User: The target is a STAS/SEC14 domain-containing protein from Gammaproteobacteria: MTIEVRLEKLLLVIHGEYDIEVSKGLIKVTVSGAFNDLGAKALTTELKAAIVALNQTPFVMLGDLLDFNGGTPEVFAESDDFNAWLNSQNMIAKALIFTSPIHIAIEKSLVKSKATQNIQYFENEHTALKWLDAQVDKFNAKLA

The starting design is an 85-residue minibinder: SEELDKLIKETKEKLKEKVQDLIDADTDDAEEEFQKLKNETQKKVNAFKKENGQEGLKQVIKIMTFVFQLEDIFLEHRRERRRRQ

Modelled complex:
């Protein structure tokens, strides 16, 4: 099977929508809908590329999961693999926007690689960004 | 720009050809050769980012996304090879 055929196969059944914005030291991810394994893999693949493109520059992440409608068990396994990889990267902090404590508990149970991360949960983007700014300031003060 | 788009397209085609060659050759050291290709590509695209600011960053992300897509295909091939052995 050629690479071309394998690439076509990956595109056939992607479920879940995401947007990734990369700016000075910030990676913002917005997700919506229900994800399958291929959708999760597409998201984590592009996130990995974005982080690598920062060339080891320290960064923060903001994840907007307000419109995330869940996924298959394979989605959470992929998230766990990605977060295990992320633990070796120069992430200062990660803020996640959620309104459901039940969803937070599920994420923690299924994505155990997040356990060692500097991570916090918020109900809106404004408070998440304020906290991320404070984390960057703290990190920069330690370098002085 | 049309020049940047052409360069990205050519880079992706070269990568696809090199990875297809690694799959076809199917040697024991193919994983090491893929890692070398990945490192070389990353080095080249970092130089490109330095020259082109935010537009360069977007293009680096496109190329590295493609590299990671190719890596998944390559590693699936290597897992299938190991199961046959």
């Amino acid at each position: 099977m050629t690479i071309e055929v394998r690439l076509e196969k990956l595109l056939l059944v992607i479920h879940g929508e995401y947007d990734i914005e990369v700016s000075k030291g910030l990676i913002k991810v917005t997700v919506s809908g229900a994800f399958n394994d291929l959708g999760a893999k597409a998201l984590t693949t592009e996130l990995k590329a974005a982080i690598v493109a920062l060339n080891q520059t320290p960064f923060v992440m903001l994840g907007d999961l307000l419109d995330f409608n869940g996924g298959t068990p394979e989605v959470f396994a992929e998230s766990d693999d990605f977060n295990a990889w992320l633990n070796s990267q120069n992430m200062i902090a990660k803020a996640l926007i959620f309104t459901s404590p039940i969803h937070i508990a599920i994420e923690k149970s299924l994505v155990k690689s997040k356990a060692t991360q500097n991570i916090q949960y918020f109900e809106n983007e404004h408070t998440a960004l304020k906290w991320l700014d404070a984390q960057v300031d703290k990190f920069n003060a330690k370098l002085a | 720009s049309e020049e940047l788009d052409k360069l990205i397209k050519e880079t992706k085609e070269k990568l696809k050809e090199k990875v297809q060659d690694l799959i076809d050759a199917d040697t024991d050291d193919a994983e090491e050769e893929f890692q070398k290709l990945k490192n070389e590509t990353q080095k080249k695209v970092n130089a490109f980012k330095k020259e082109n600011g935010q537009e360069g960053l977007k293009q680096v992300i496109k190329i590295m996304t493609f590299v990671f897509q190719l890596e998944d295909i390559f590693l699936e091939h290597r897992r299938e090879r190991r199961r046959r052995q």

Where do they meet?

Expert: The site is mostly helical. Binder helix 1 gathers around target Ile3, while helix 3 covers target Ile3, Leu7 and a patch from Ala49 to Ala53, with salt bridges to target Arg6 and Lys41. These structures and all the effects on binding, however plausible, are predicted rather than measured.

User: What happens with alanine in place of Val60 and leucine in place of Gln69 in the binder?

Expert: The mutant scores far below the starting design, which remains the baseline, the best so far. In helix 3, Val60 rests on target Ala53, and Gln69 grazes target Leu7 and Thr45. The mutant cannot be placed reliably, and neither mutation can be blamed alone.

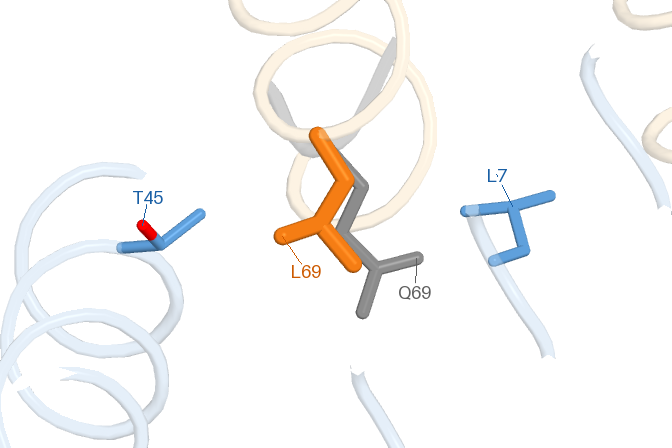
Leucine in place of Gln69 near target Leu7 and Thr45, with the old side chain gray, the new orange and target residues blue. Only one of the repeated predictions is pictured each time, with dashes for its possible hydrogen bonds; some don't hold up in repeat predictions, and the text doesn't count them.

User: And glutamate in place of Ile73?

Expert: The modelled interface is about as good as before. This helix 3 position keeps target Arg6 and Leu7, loses target Ile3 and gains a salt bridge to that arginine. Charge pairing may offset the lost hydrophobic contact. The baseline keeps isoleucine.

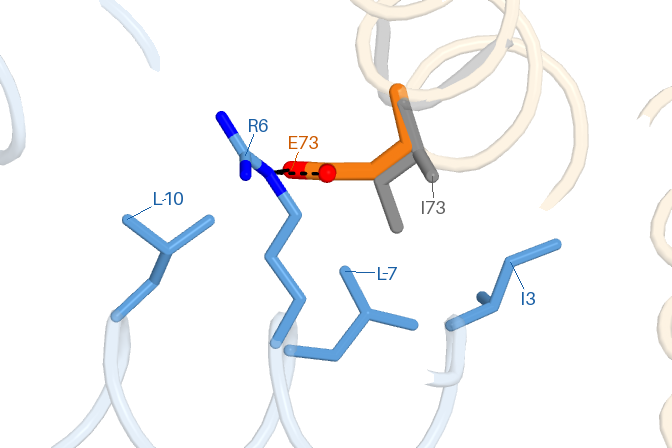
Glutamate in place of Ile73, with target Ile3, Arg6, Leu7 and Leu10.

User: What about methionine in place of Phe68 and tyrosine in place of His77?

Expert: This pair scores roughly level with the baseline and is not kept. In helix 3, Met68 retains target Lys48 and Ala49 but trades Val52 for Thr45. Tyr77 lies against target Arg6, which histidine only brushes, and hydrogen-bonds to the target's Met1 backbone. Binder Lys16, Val60 and Met64 lose packing, perhaps cancelling those gains.

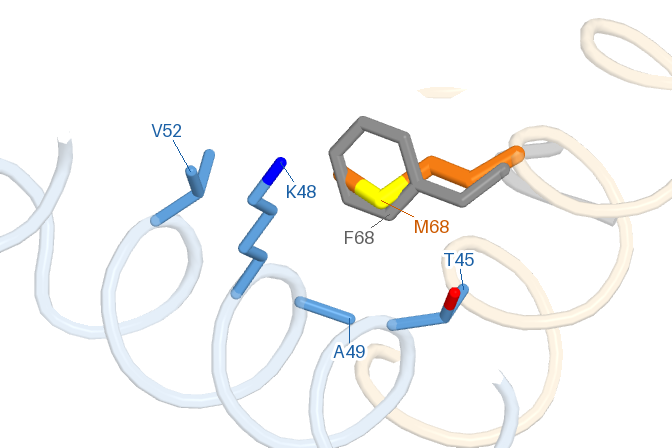
Methionine in place of Phe68, with target Thr45, Lys48, Ala49 and Val52.

User: Leucine in place of Phe68, with arginine in place of Leu70?

Expert: Together they are predicted to destabilize the complex greatly. In the baseline, Phe68 covers target Lys48, Ala49 and Val52, and Leu70 meets target Ile3. A smaller side chain on that patch or a charge beside the isoleucine could be costly, but no dependable structure shows which.

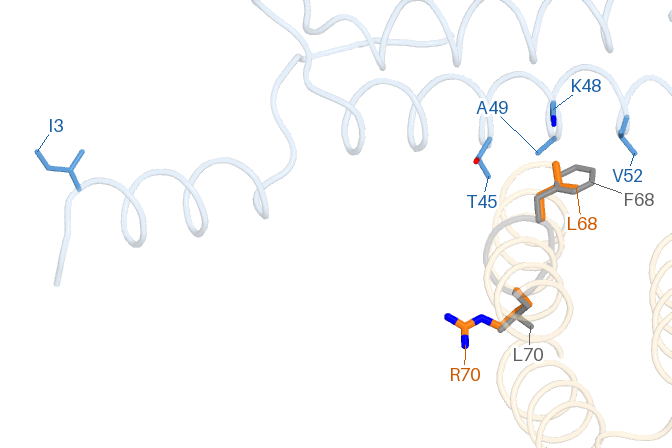
Leucine in place of Phe68 and arginine in place of Leu70, with target Ile3, Lys48, Ala49 and Val52.

User: And isoleucine in place of Phe68, alone?

Expert: The modelled interface deteriorates sharply, leaving the binder's position uncertain. Short, branched isoleucine probably cannot span the target helix around Lys48 and Ala49 as the flat ring does.

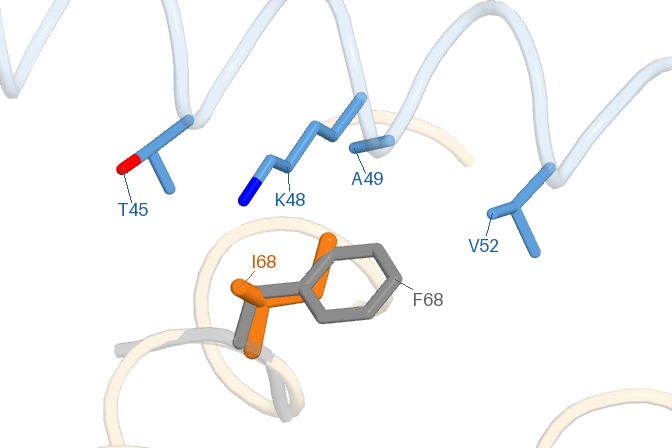
Isoleucine in place of Phe68, with target Thr45, Lys48, Ala49 and Val52.

User: How about arginine in place of Gln20 and tyrosine in place of Phe68?

Expert: That mutant scores below the baseline. Gln20, in helix 1, touches target Ile3 and hydrogen-bonds to its backbone; arginine exchanges both for a salt bridge to target Glu4. Tyr68 shifts from target Val52 to Thr45, and binder Met64 loses target Ala49. The lost hydrogen bond may matter, though its effect is not isolated.

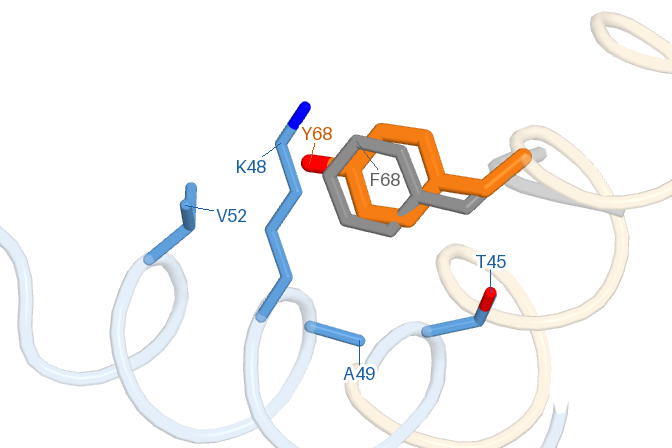
Tyrosine in place of Phe68, with target Thr45, Lys48, Ala49 and Val52.

User: Tryptophan in place of both Asp72 and Glu80?

Expert: This is predicted to destabilize the complex. These helix 3 acids pair with target Lys41 and Arg6, respectively. Bulky, neutral tryptophan cannot form salt bridges, a possible explanation, although the mutant's own contacts are unresolved.

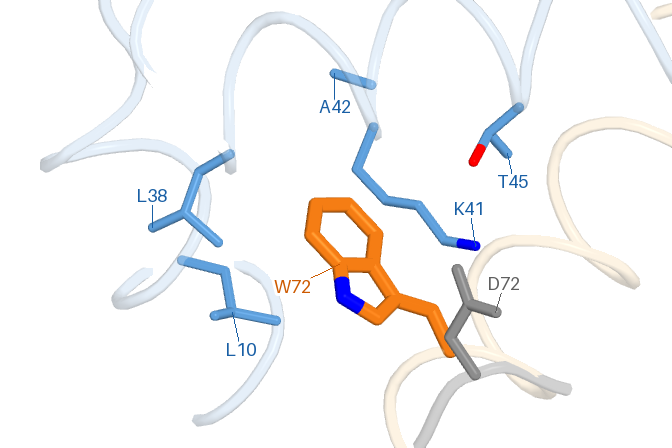
Tryptophan in place of Asp72, with target Leu10, Leu38, Lys41, Ala42 and Thr45.

User: What does serine in place of Met64 do?

Expert: The modelled interface deteriorates. Serine still touches target Ala49 from helix 3, while binder Gln20 loses its packing against target Ile3. A small polar side chain probably covers this nonpolar patch less well.

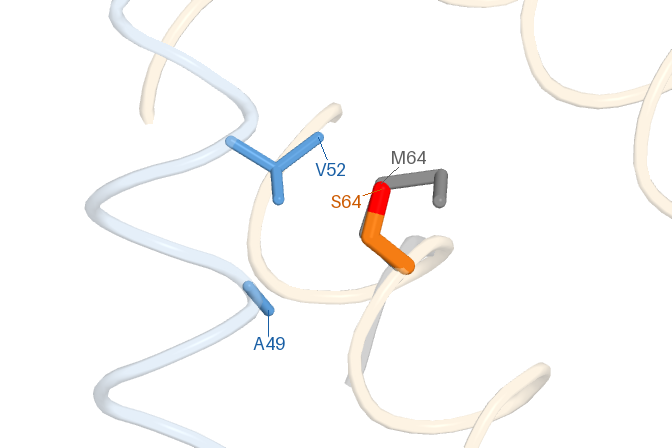
Serine in place of Met64, with target Ala49 and Val52.

User: Isoleucine in place of Lys49, plus arginine in place of Ile61?

Expert: The pair scores below the baseline, with no trustworthy placement. Binder Lys49, in helix 2, ordinarily hydrogen-bonds to the target's Ala53 backbone, and Ile61 nestles against target Val22, Ala49 and Ala50. Removing the donor or putting charge among nonpolar groups could each hurt.

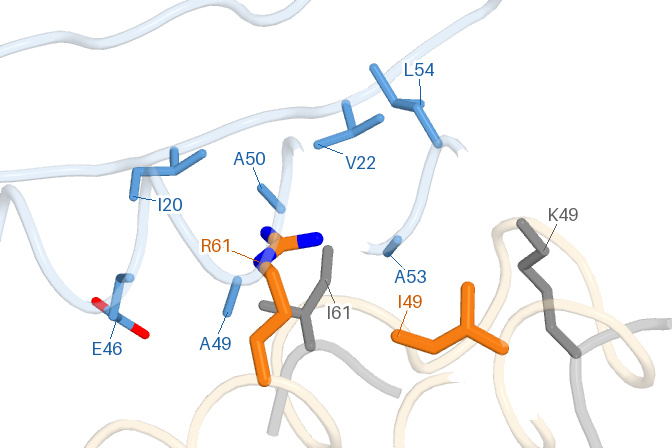
Arginine in place of Ile61 and isoleucine in place of Lys49, with target Val22, Ala49, Ala50 and Ala53.

User: And tryptophan in place of both Phe68 and Ile73?

Expert: A large destabilization is predicted. The original residues lie against the target around Ala49 and Leu7, respectively. The larger rings may not fit, but the mutant's arrangement is too uncertain to tell.

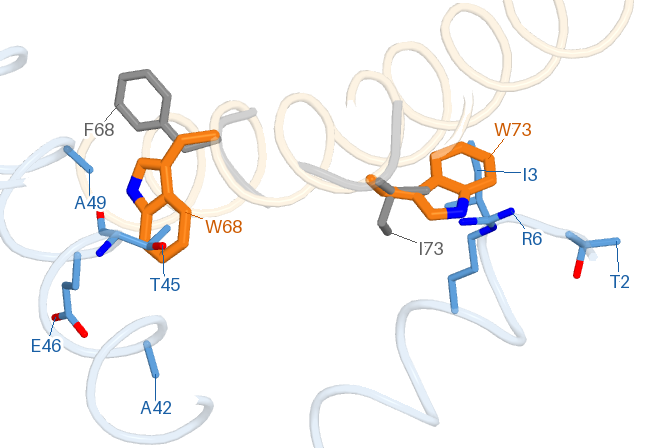
Tryptophan in place of Phe68 and Ile73, overlaid on the baseline's pose, with target Ile3, Arg6, Thr45 and Ala49.

User: Methionine in place of Gln42?

Expert: The modelled interface improves, and this mutant becomes the baseline. Gln42, in helix 2, touches target Val52, yet methionine makes no lasting target contact. Binder Met64 takes over target Ala53 from binder Val60, and Phe68 moves from target Val52 to Thr45. The benefit may be indirect; the contacts do not clearly explain it.

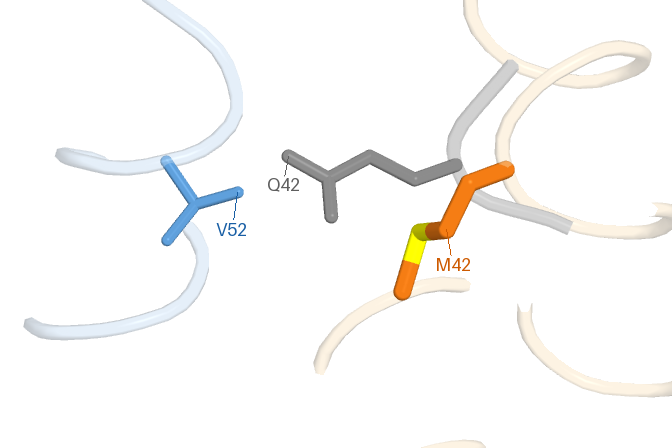
Methionine in place of Gln42, with target Val52.

User: Alanine in place of Gln20, with asparagine in place of Ile73?

Expert: This scores far below the new baseline and yields no reliable arrangement. Alanine cannot make Gln20's hydrogen bond to the target's Ile3 backbone, and asparagine offers neither isoleucine's hydrophobic surface nor glutamate's charge for target Arg6. Either loss could contribute.

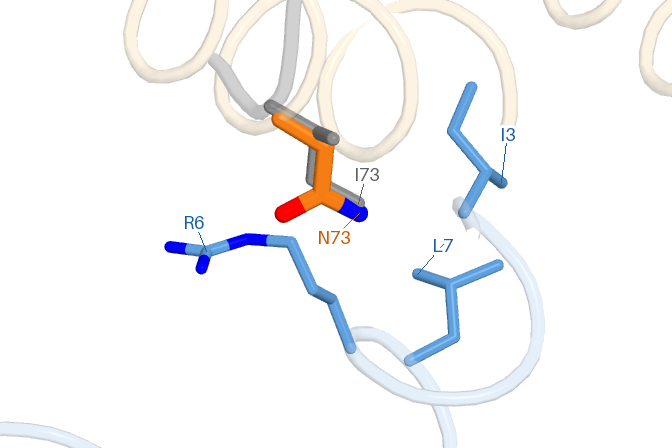
Asparagine in place of Ile73, with target Ile3, Arg6 and Leu7.

User: What about phenylalanine in place of Gln59 and alanine in place of Val60?

Expert: They are predicted to stabilize the complex, and both join the baseline. In helix 3, position 59 has no persistent target contact and position 60 only skims target Ala53, before and after. Binder Lys62 gains a salt bridge to target Glu46, suggesting an indirect effect. Since Ala60 is tolerated here, leucine at 69 may explain the earlier setback, though the backgrounds differ.

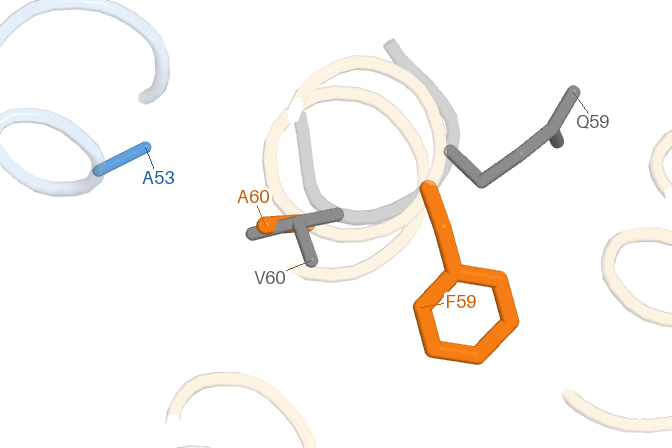
Alanine in place of Val60 and phenylalanine in place of Gln59, with target Ala53.

User: Serine in place of Asn46 and glutamine in place of Phe66?

Expert: The modelled interface deteriorates. Binder position 46, in helix 2, loses a faint contact with target Asn55. In helix 3, glutamine hardly reaches target Leu7, which Phe66 covers, so lost hydrophobic packing is a plausible cause.

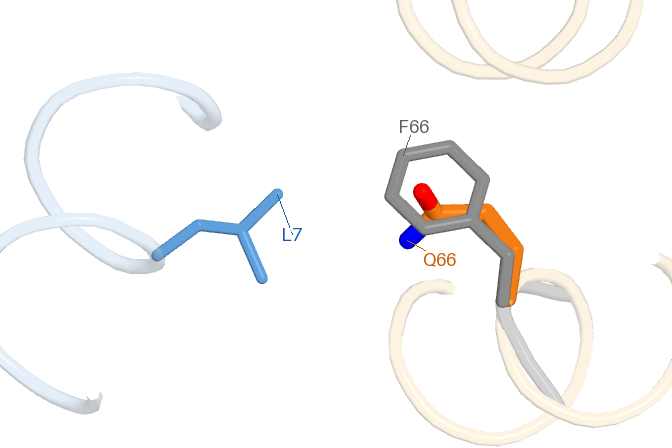
Glutamine in place of Phe66, with target Leu7.

User: Glutamate in place of Gln20 and arginine in place of Gln85?

Expert: The mutant scores far below the baseline. Glu20 still touches target Ile3 but loses the backbone hydrogen bond, probably because it lacks glutamine's donor group. Position 85, the binder's tail, has no stable target contact either way. Binder Met42 gains target Val52, but Lys62 loses its salt bridge and Met64 loses target Val52 and Ala53.

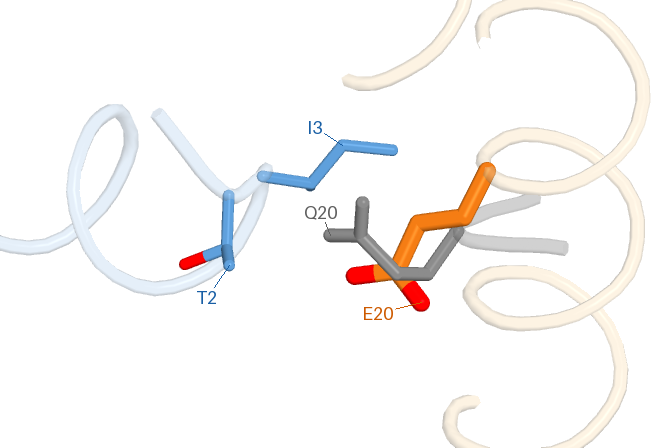
Glutamate in place of Gln20, with target Thr2 and Ile3.

User: Leucine in place of Ile23 and arginine in place of Glu80?

Expert: Predicted stability is essentially unchanged, so the baseline stands. In helix 1, leucine meets target Ile3 as isoleucine does. Arg80 replaces a salt bridge with a like charge near target Arg6, suggesting that this bridge contributes little.

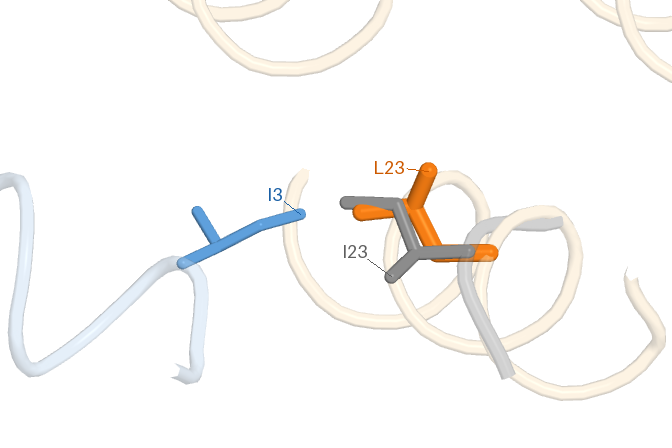
Leucine in place of Ile23, with target Ile3.

User: Arginine in place of Lys16 and leucine in place of Met64?

Expert: This mutant scores above the baseline and replaces it. In helix 1, Arg16 stays against target Ile3 but lacks lysine's salt bridge to target Glu4. Leu64 covers target Ala49, Val52 and Ala53, as methionine does. Less flexible leucine may suit that patch, but the contacts do not explain the gain, and neither mutation is tested alone.

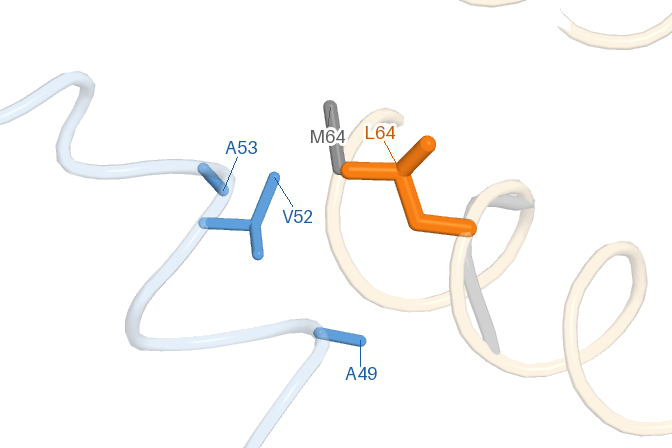
Leucine in place of Met64, with target Ala49, Val52 and Ala53.

User: Which design comes out best?

Expert: The one carrying Arg16, Met42, Phe59, Ala60 and Leu64 scores far above the start, with a confidently predicted interface: SEELDKLIKETKEKLREKVQDLIDADTDDAEEEFQKLKNETMKKVNAFKKENGQEGLKFAIKILTFVFQLEDIFLEHRRERRRRQ

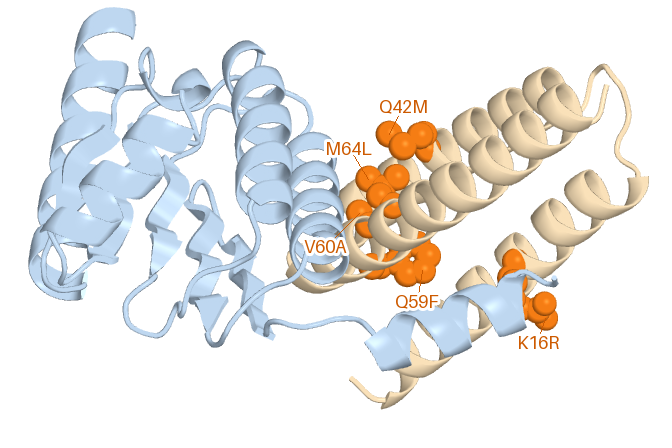
The whole final complex, with the target pale blue, the binder pale orange and side chains that differ from the start as orange spheres.

User: What does this target want from a binder?

Expert: The predictions favor nonpolar cover over two areas. Around target Ile3 and Leu7, that comes from binder Val19, Ile23, Phe66, Leu70 and Ile73, alongside Arg16 and a hydrogen-bonding glutamine at 20. Along the target helix from Thr45 to Ala53, they favor hydrophobic Leu57, Ile61 and Leu64, with phenylalanine at 68, where methionine may also serve. Binder Lys49 and Gln54 add hydrogen bonds to the target backbone, while Lys62 and Asp72 pair with target Glu46 and Lys41.

They disfavor isoleucine at binder position 68 and serine at 64. Paired mutations also caution, less directly, against replacing Gln20, arginine at 61 or 70, neutral polar residues at 66 or 73, and tryptophans along helix 3's contact face.